Designing a minibinder against a RelE/ParE family toxin

The starting design is a 71-residue minibinder that sets two helices against a type II toxin-antitoxin system RelE/ParE family toxin from Legionella gresilensis. All structures and binding effects described here come from computation, and none has been measured.

Target sequence: MNDINKLITVVETAEFIKQASKFMSDETRREFIDYIAASPCSGDLITGTGGVRKVRWASDPAKGKSGGSRVIYFYHNDNMPLFLFTAYSKATRENISQSERNALKMVVKQLVDIYRSDNND

Starting binder sequence: GLTLEELKNMYKQKFIALFGGLFGAILNGSETGDEAEREKKIKEYMKEMQKKQKKLTKEFKKEYKEAKKAQ

This is the structural model for those sequences.
């Protein structure tokens, strides 16, 4: 692939910035953003969420964290930004319930609908 | 008045802020306590979130329609 000008816009939510600062230096966070923009489908799909993904990333040892972190994000296609929703440490959460998956699905559907309205003009 | 693009961007930011709070509640609200209490909190968040989303969507559609007529 020789498309060196393909750029995916990454949007950091306030929640992502807040949570990521607990685990990552600014440098580690920028490295993550570069990585996920180049590999938007690299994270595992969370079943039943309509496209929310989970991906592991390094934790900053200087912040006293171990075991790495998880970043929760949504990528639909190149017609809208990739959204970084939050991060969490592996020690606090393993599974997302069906009720929580349904909640995420409703949210991402609304987000897609907003950007689909842009395309209908 | 706001341009159509300014209005769209404003509402996109409002939706993004709303979604971040929900993701935080679901994924970082994990507790070592009662599972029933955690499920109750998630249901309350979802109900409040749906109310806010419906209100925000209605406001956007109204403002977008008015701004489009002014174009």

On the binder's first helix, Phe15, Ile16, Phe19, Phe23 and Leu27 cover a mostly hydrophobic surface that includes target Ile72, Phe83, Phe85, Leu104, Val107, Leu111 and Ile114. Binder Lys8 and Lys12 form salt bridges with target Asp118. The second helix runs along target Ser99, Ala103 and Met106. Each round alters the parent, meaning the best design so far.

1. What does F23Y do to the first helix, where Phe23 rests against target Phe85, Thr86, Leu104 and Val107? It is predicted to impair binding. The variant has no reliable bound position, possibly because the added hydroxyl is hard to bury among these mostly nonpolar neighbors.

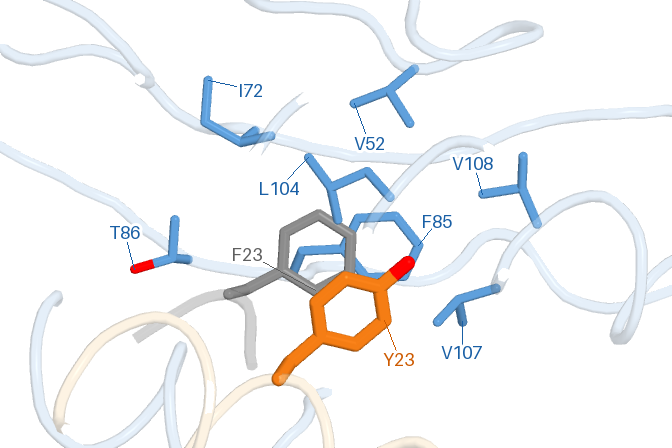
F23Y near target Phe85, Leu104 and Val107, with the old side chain gray, the new one orange and target residues blue. The close-ups each come from a single predicted structure, whose polar contacts are dashed; the text counts only contacts that most of the models share.

2. How does F23M fare among the same neighbors? The change is predicted to be neutral, and the parent stays. Met23 keeps contact with target Phe85 and Leu104, which suggests that an aromatic ring is not essential here.

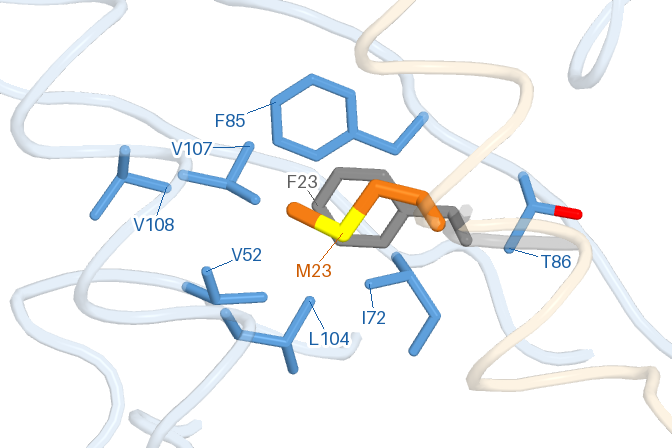
F23M among target Phe85, Thr86, Leu104 and Val107.

3. Binder Ile26 touches target Glu100 and Leu104 and makes a backbone hydrogen bond to Arg93, while Met46 on the second helix meets target Ala103 and Met106. What follows from I26V with M46Y? The pair is level with the parent by the score and is not kept. Val26 loses target Leu104 and Tyr46 loses target Ala103, but their other contacts persist. The separate effects are unknown.

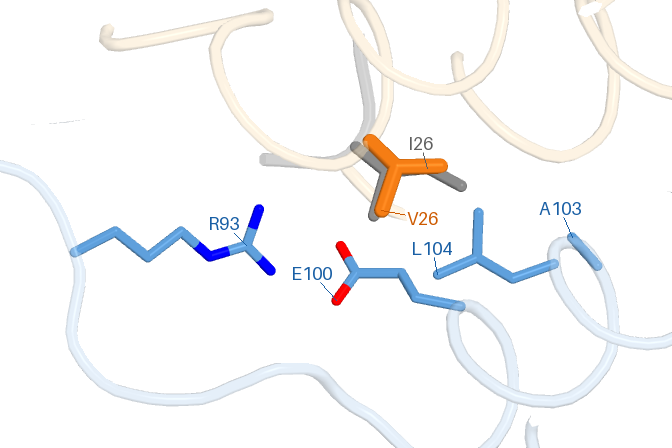
I26V beside target Arg93, Glu100, Ala103 and Leu104.

4. On the first helix, Ile16 lies against target Phe83 and Gly24 grazes target Glu15. How do I16R and G24N perform together? They underperform in silico, leaving the binder's placement uncertain. Burying arginine's charge is a plausible cause, but neither change is tested alone.

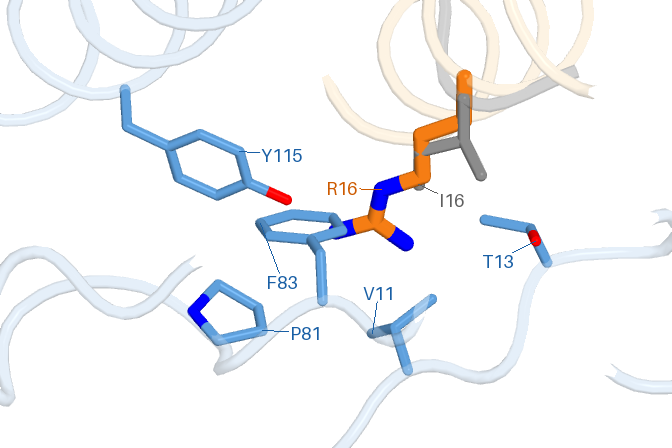
I16R, overlaid on the parent's pose, near target Thr13, Phe83 and Tyr115.

5. What comes of Q50N, which shortens a second-helix side chain that touches target Met106? It is computed to make little difference and is dropped. Asn50 hydrogen-bonds to target Gln110, but losses elsewhere, including the salt bridge from binder Lys8 to target Asp121, may offset that gain.

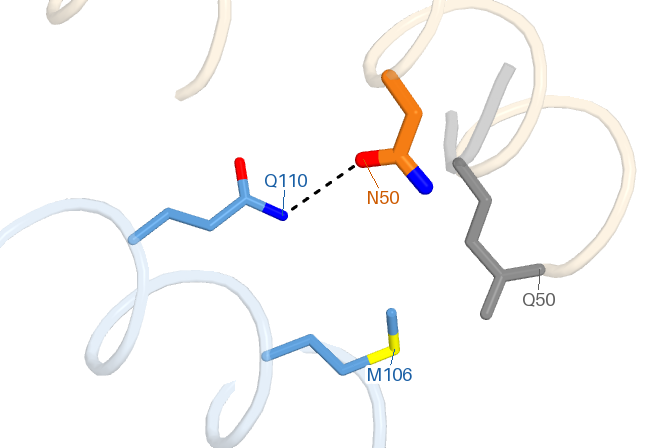
Q50N beside target Met106 and Gln110.

6. Gly20, on the first helix, only brushes target Glu15. What is the effect of G20R? It is computed to be unfavorable, and no dependable complex emerges. A long, charged side chain probably fits poorly so near target Phe85, despite the acidic neighbor.

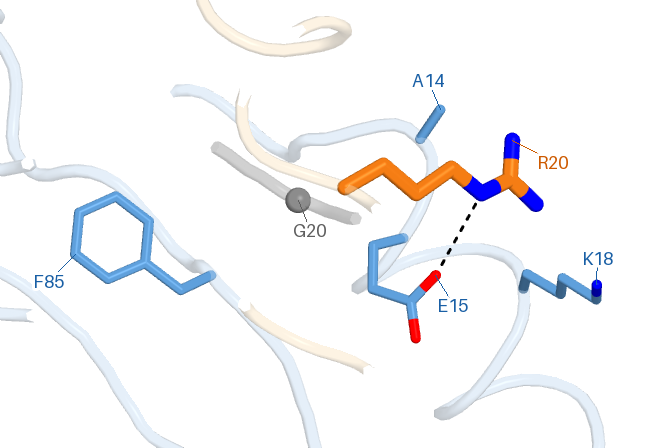
G20R near target Glu15, Lys18 and Phe85.

7. Binder Lys8 forms salt bridges with target Asp118 and Asp121, so what happens with K8R? The prediction is neutral, and lysine stays. Arg8 holds no lasting contact with the target, implying that these peripheral salt bridges contribute little.

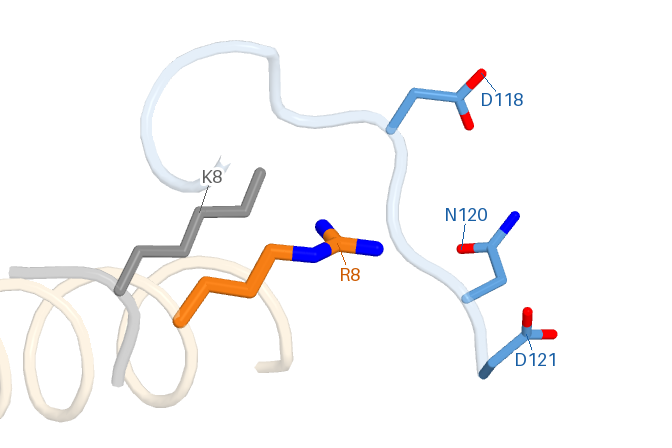
K8R near target Asp118, Asn120 and Asp121.

8. Where binder Met46 meets target Ala103 and Met106, how does M46L compare? It matches the parent in silico and is set aside. Leu46 keeps only target Ala103, while binder Gln53 picks up target Gln110, perhaps an even trade.

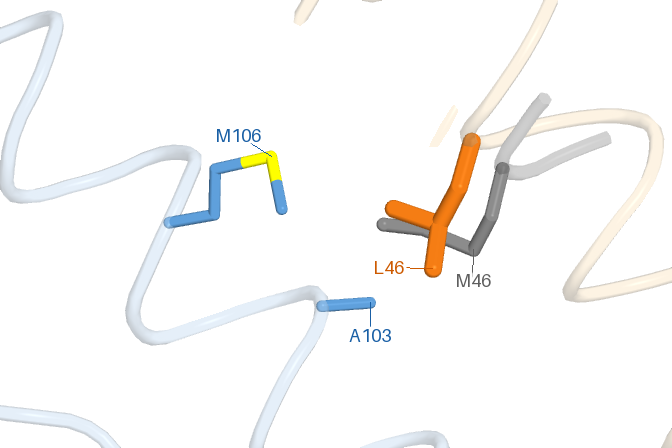
M46L beside target Ala103 and Met106.

9. Gly29, late in the first helix, has no stable contact with the target. What does G29L bring? It is predicted to improve binding and enters the parent. Leu29 only skims target Arg93 and Glu100, while binder Phe19 gains target Gln110 and Ile114, and binder Asn28 loses its hydrogen bond to target Thr86. With so little direct contact, the benefit may come from leucine steadying the helix.

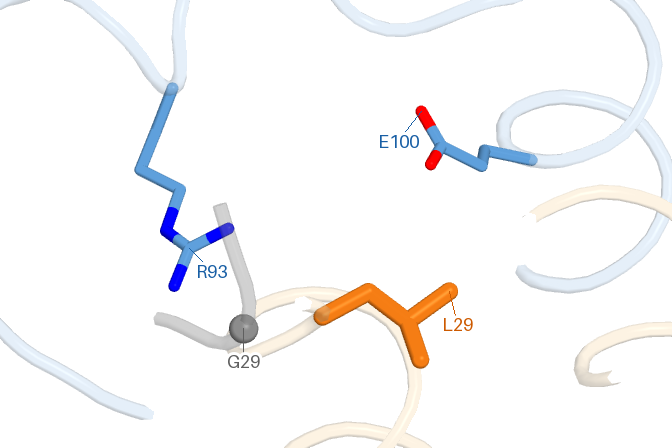
G29L near target Arg93 and Glu100.

10. Binder Leu27 nestles against target Ile72, Thr86 and Ile96, with a backbone hydrogen bond to Arg93. How does L27E turn out? It is predicted to be deleterious. The binder cannot be placed with confidence, likely because a carboxylate is costly to bury in this largely hydrophobic pocket.

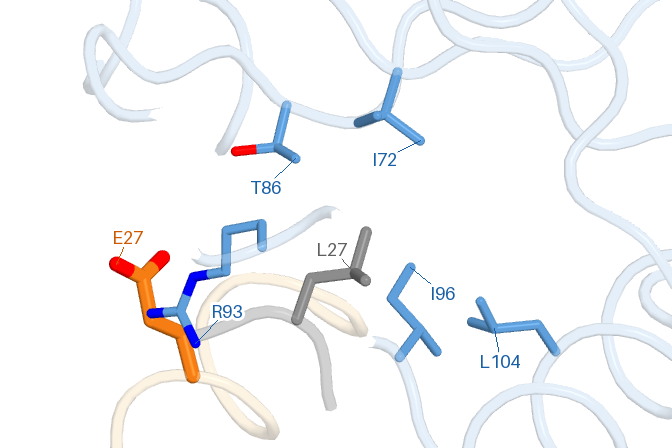
L27E, overlaid on the parent's pose, near target Ile72, Arg93 and Ile96.

11. With binder Phe23 now touching target Val52, Phe85, Leu104, Val107 and Val108, what does F23W do? The variant is inferior by the score and has no convincing bound arrangement. Like tyrosine, tryptophan may be too large for the site.

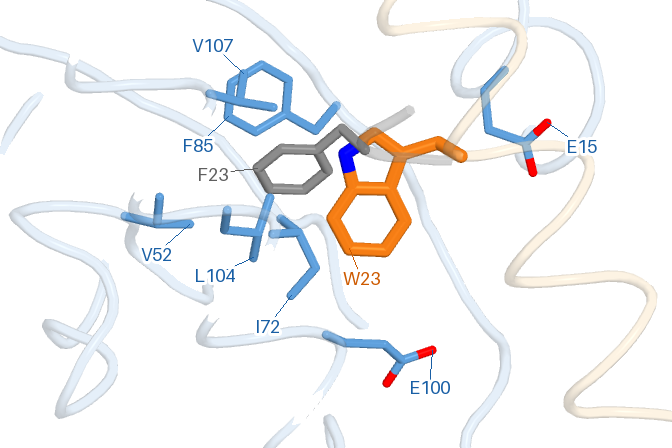
F23W among target Val52, Phe85, Leu104 and Val107.

12. What about M46W, where the binder's methionine still meets target Ala103 and Met106? It underperforms in silico, with the docking unresolved. Leucine was tolerated, as was tyrosine alongside I26V, so the larger indole may exceed the available room.

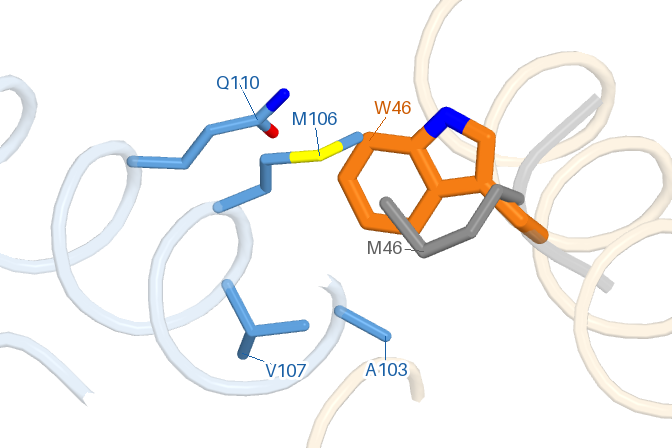
M46W near target Ala103, Met106, Val107 and Gln110.

13. Binder Lys12 lies along target Ile114 and Tyr115 and pairs with Asp118. How does K12Y fare? Binding is predicted to be impaired, and the complex is poorly defined. Lysine probably suits this spot by offering both a nonpolar stem and a positive tip, whereas tyrosine cannot form the salt bridge.

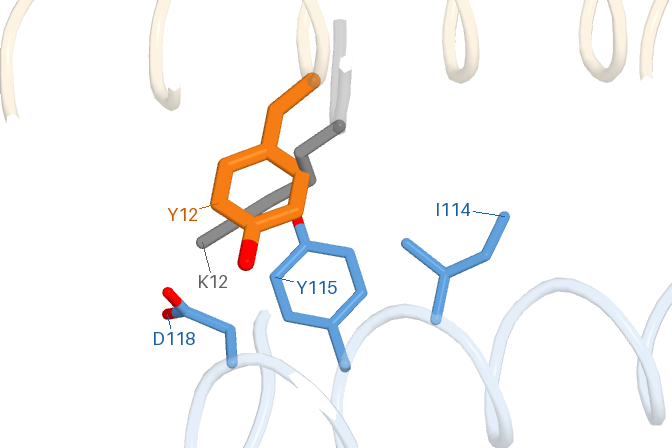
K12Y beside target Ile114, Tyr115 and Asp118.

14. Binder Gly20 now lightly touches target Phe85. What does G20A do? It is predicted to be neutral, so glycine remains. Ala20 reaches target Thr13, but a methyl group may bury too little surface to matter.

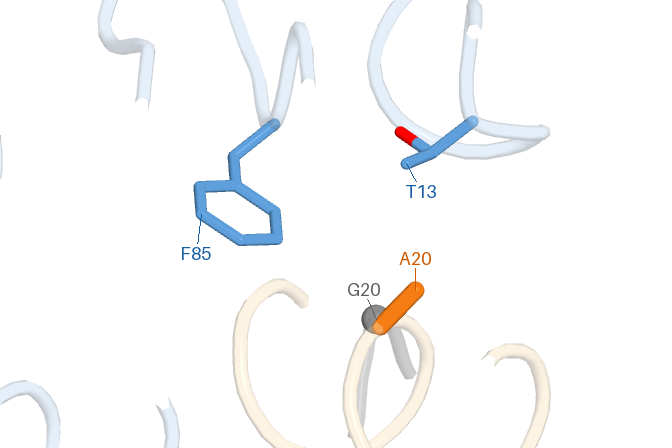
G20A beside target Thr13 and Phe85.

15. What results from G24I, at the binder glycine that grazes target Glu15? The change is computed to be favorable and is carried forward. Ile24 packs against target Glu15, Phe85 and Thr86, and binder Glu31 gains a salt bridge to target Arg93. Filling an empty space seems to outweigh the contacts lost elsewhere.

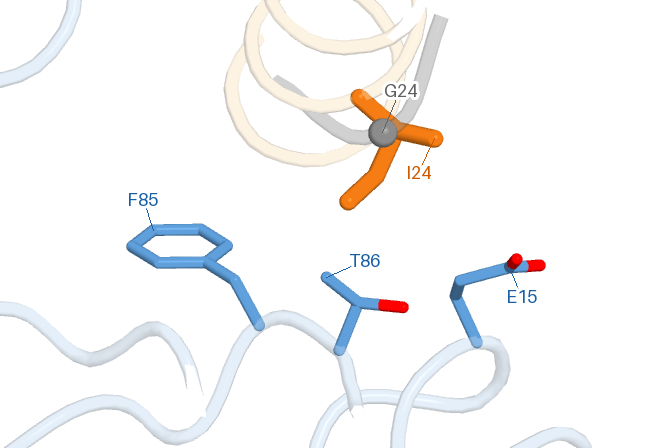
G24I beside target Glu15, Phe85 and Thr86.

16. Lys61, on the second helix, makes no persistent target contact. Does K61Y matter? It is inferior to the parent by the score. Tyr61 has no persistent contact either, so the contacts do not explain the result.

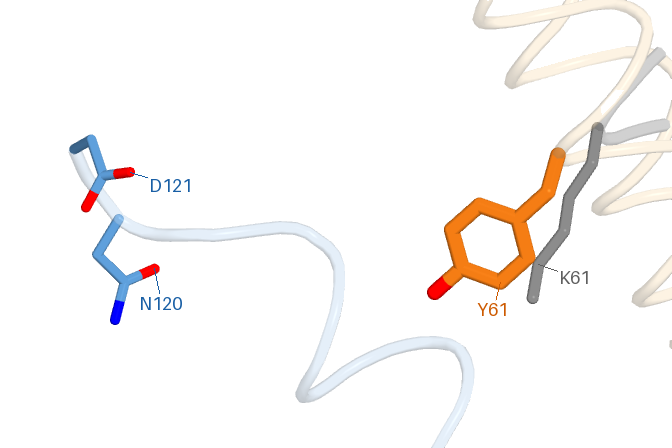
K61Y with target Asn120 and Asp121.

17. With binder Gly20 still just brushing target Phe85, how does G20I perform? It outperforms the parent in silico and is adopted. Ile20 meets target Thr13, Phe83 and Phe85, and binder Ile16 gains target Ile114. The site appears to reward more nonpolar bulk than alanine supplies, without arginine's length and charge.

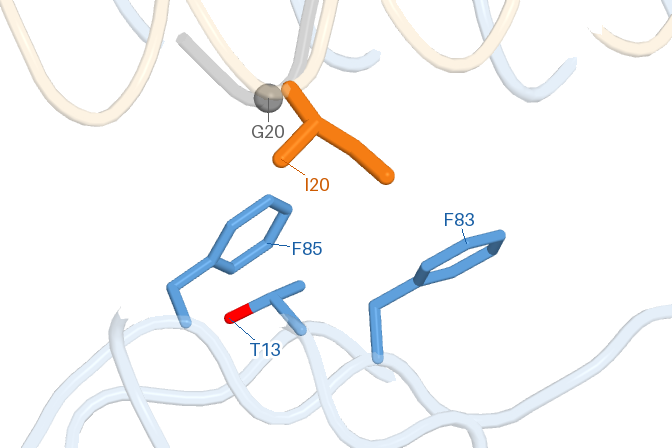
G20I among target Thr13, Phe83 and Phe85.

18. In this parent, binder Leu27 touches only target Ile72. What follows from L27I? The computed effect is neutral, and the parent stands. Ile27 contacts target Arg93 instead, apparently an equivalent exchange.

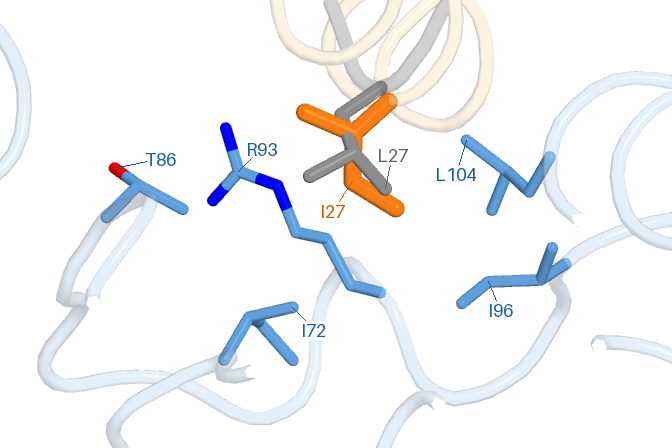
L27I near target Ile72, Arg93 and Leu104.

19. Binder Phe23 contacts target Val52, Ile72, Phe85, Leu104, Val107 and Val108, and binder Leu27 shares Ile72. What happens when F23A accompanies L27I? The pair is predicted to be beneficial, and both changes are kept. Ala23 retains only target Phe85, Ile27 settles against target Ile72, Phe85 and Leu104, and binder Ser30 gains a backbone-to-backbone hydrogen bond with target Glu94. Since L27I alone was neutral, F23A makes the difference in this background, though it is untested by itself. Removing the ring may let the helix seat more closely while Ile27 takes over some of the packing.

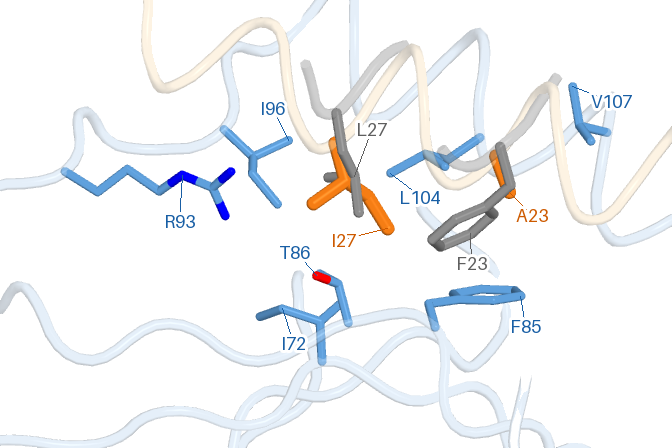
F23A and L27I among target Ile72, Phe85, Leu104 and Val107.

The best design comes from round 19 and carries G20I, F23A, G24I, L27I and G29L. It is far superior to the start by the score, and its interface is predicted with confidence.

Final binder sequence: GLTLEELKNMYKQKFIALFIGLAIAIINLSETGDEAEREKKIKEYMKEMQKKQKKLTKEFKKEYKEAKKAQ

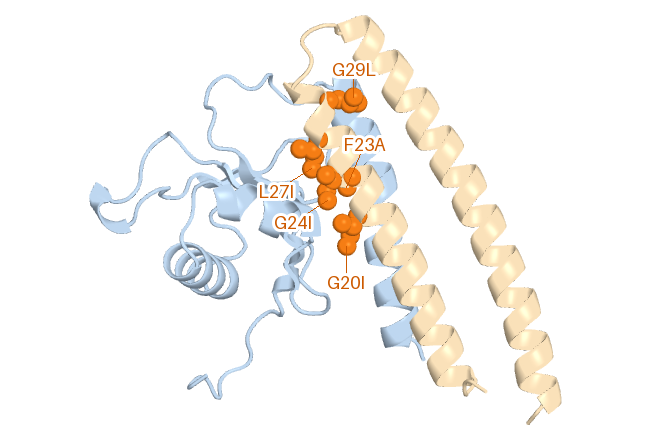
The final complex, with the target pale blue, the binder pale orange and side chains that differ from the start as orange spheres.

The predictions favor a first helix with a continuous nonpolar face. Binder Ile16 and Phe19 cover target Leu111 and Ile114, while isoleucines at 20, 24 and 27 surround target Phe85, with a small alanine at 23 between them. Toward one end, binder Lys12 pairs with target Asp118. Toward the other, leucine is preferred to glycine at 29, binder Ile26 lies on target Glu100, Ala103 and Leu104, and binder Asn28, Ser30 and Glu31 make polar contacts with target Arg93 or Glu94. The second helix adds packing through Ile42 and Met46, and polar contacts through Arg38, Glu39 and Gln53.

The predictions disfavor charge within the nonpolar face, as with arginine at binder position 20 or glutamate at 27. They also disfavor tyrosine or tryptophan at 23, tryptophan at 46, and tyrosine in place of Lys12 or Lys61. Overall, they favor filling the gaps left by glycines with branched hydrophobic side chains, and sizing neighboring residues to fit the target together.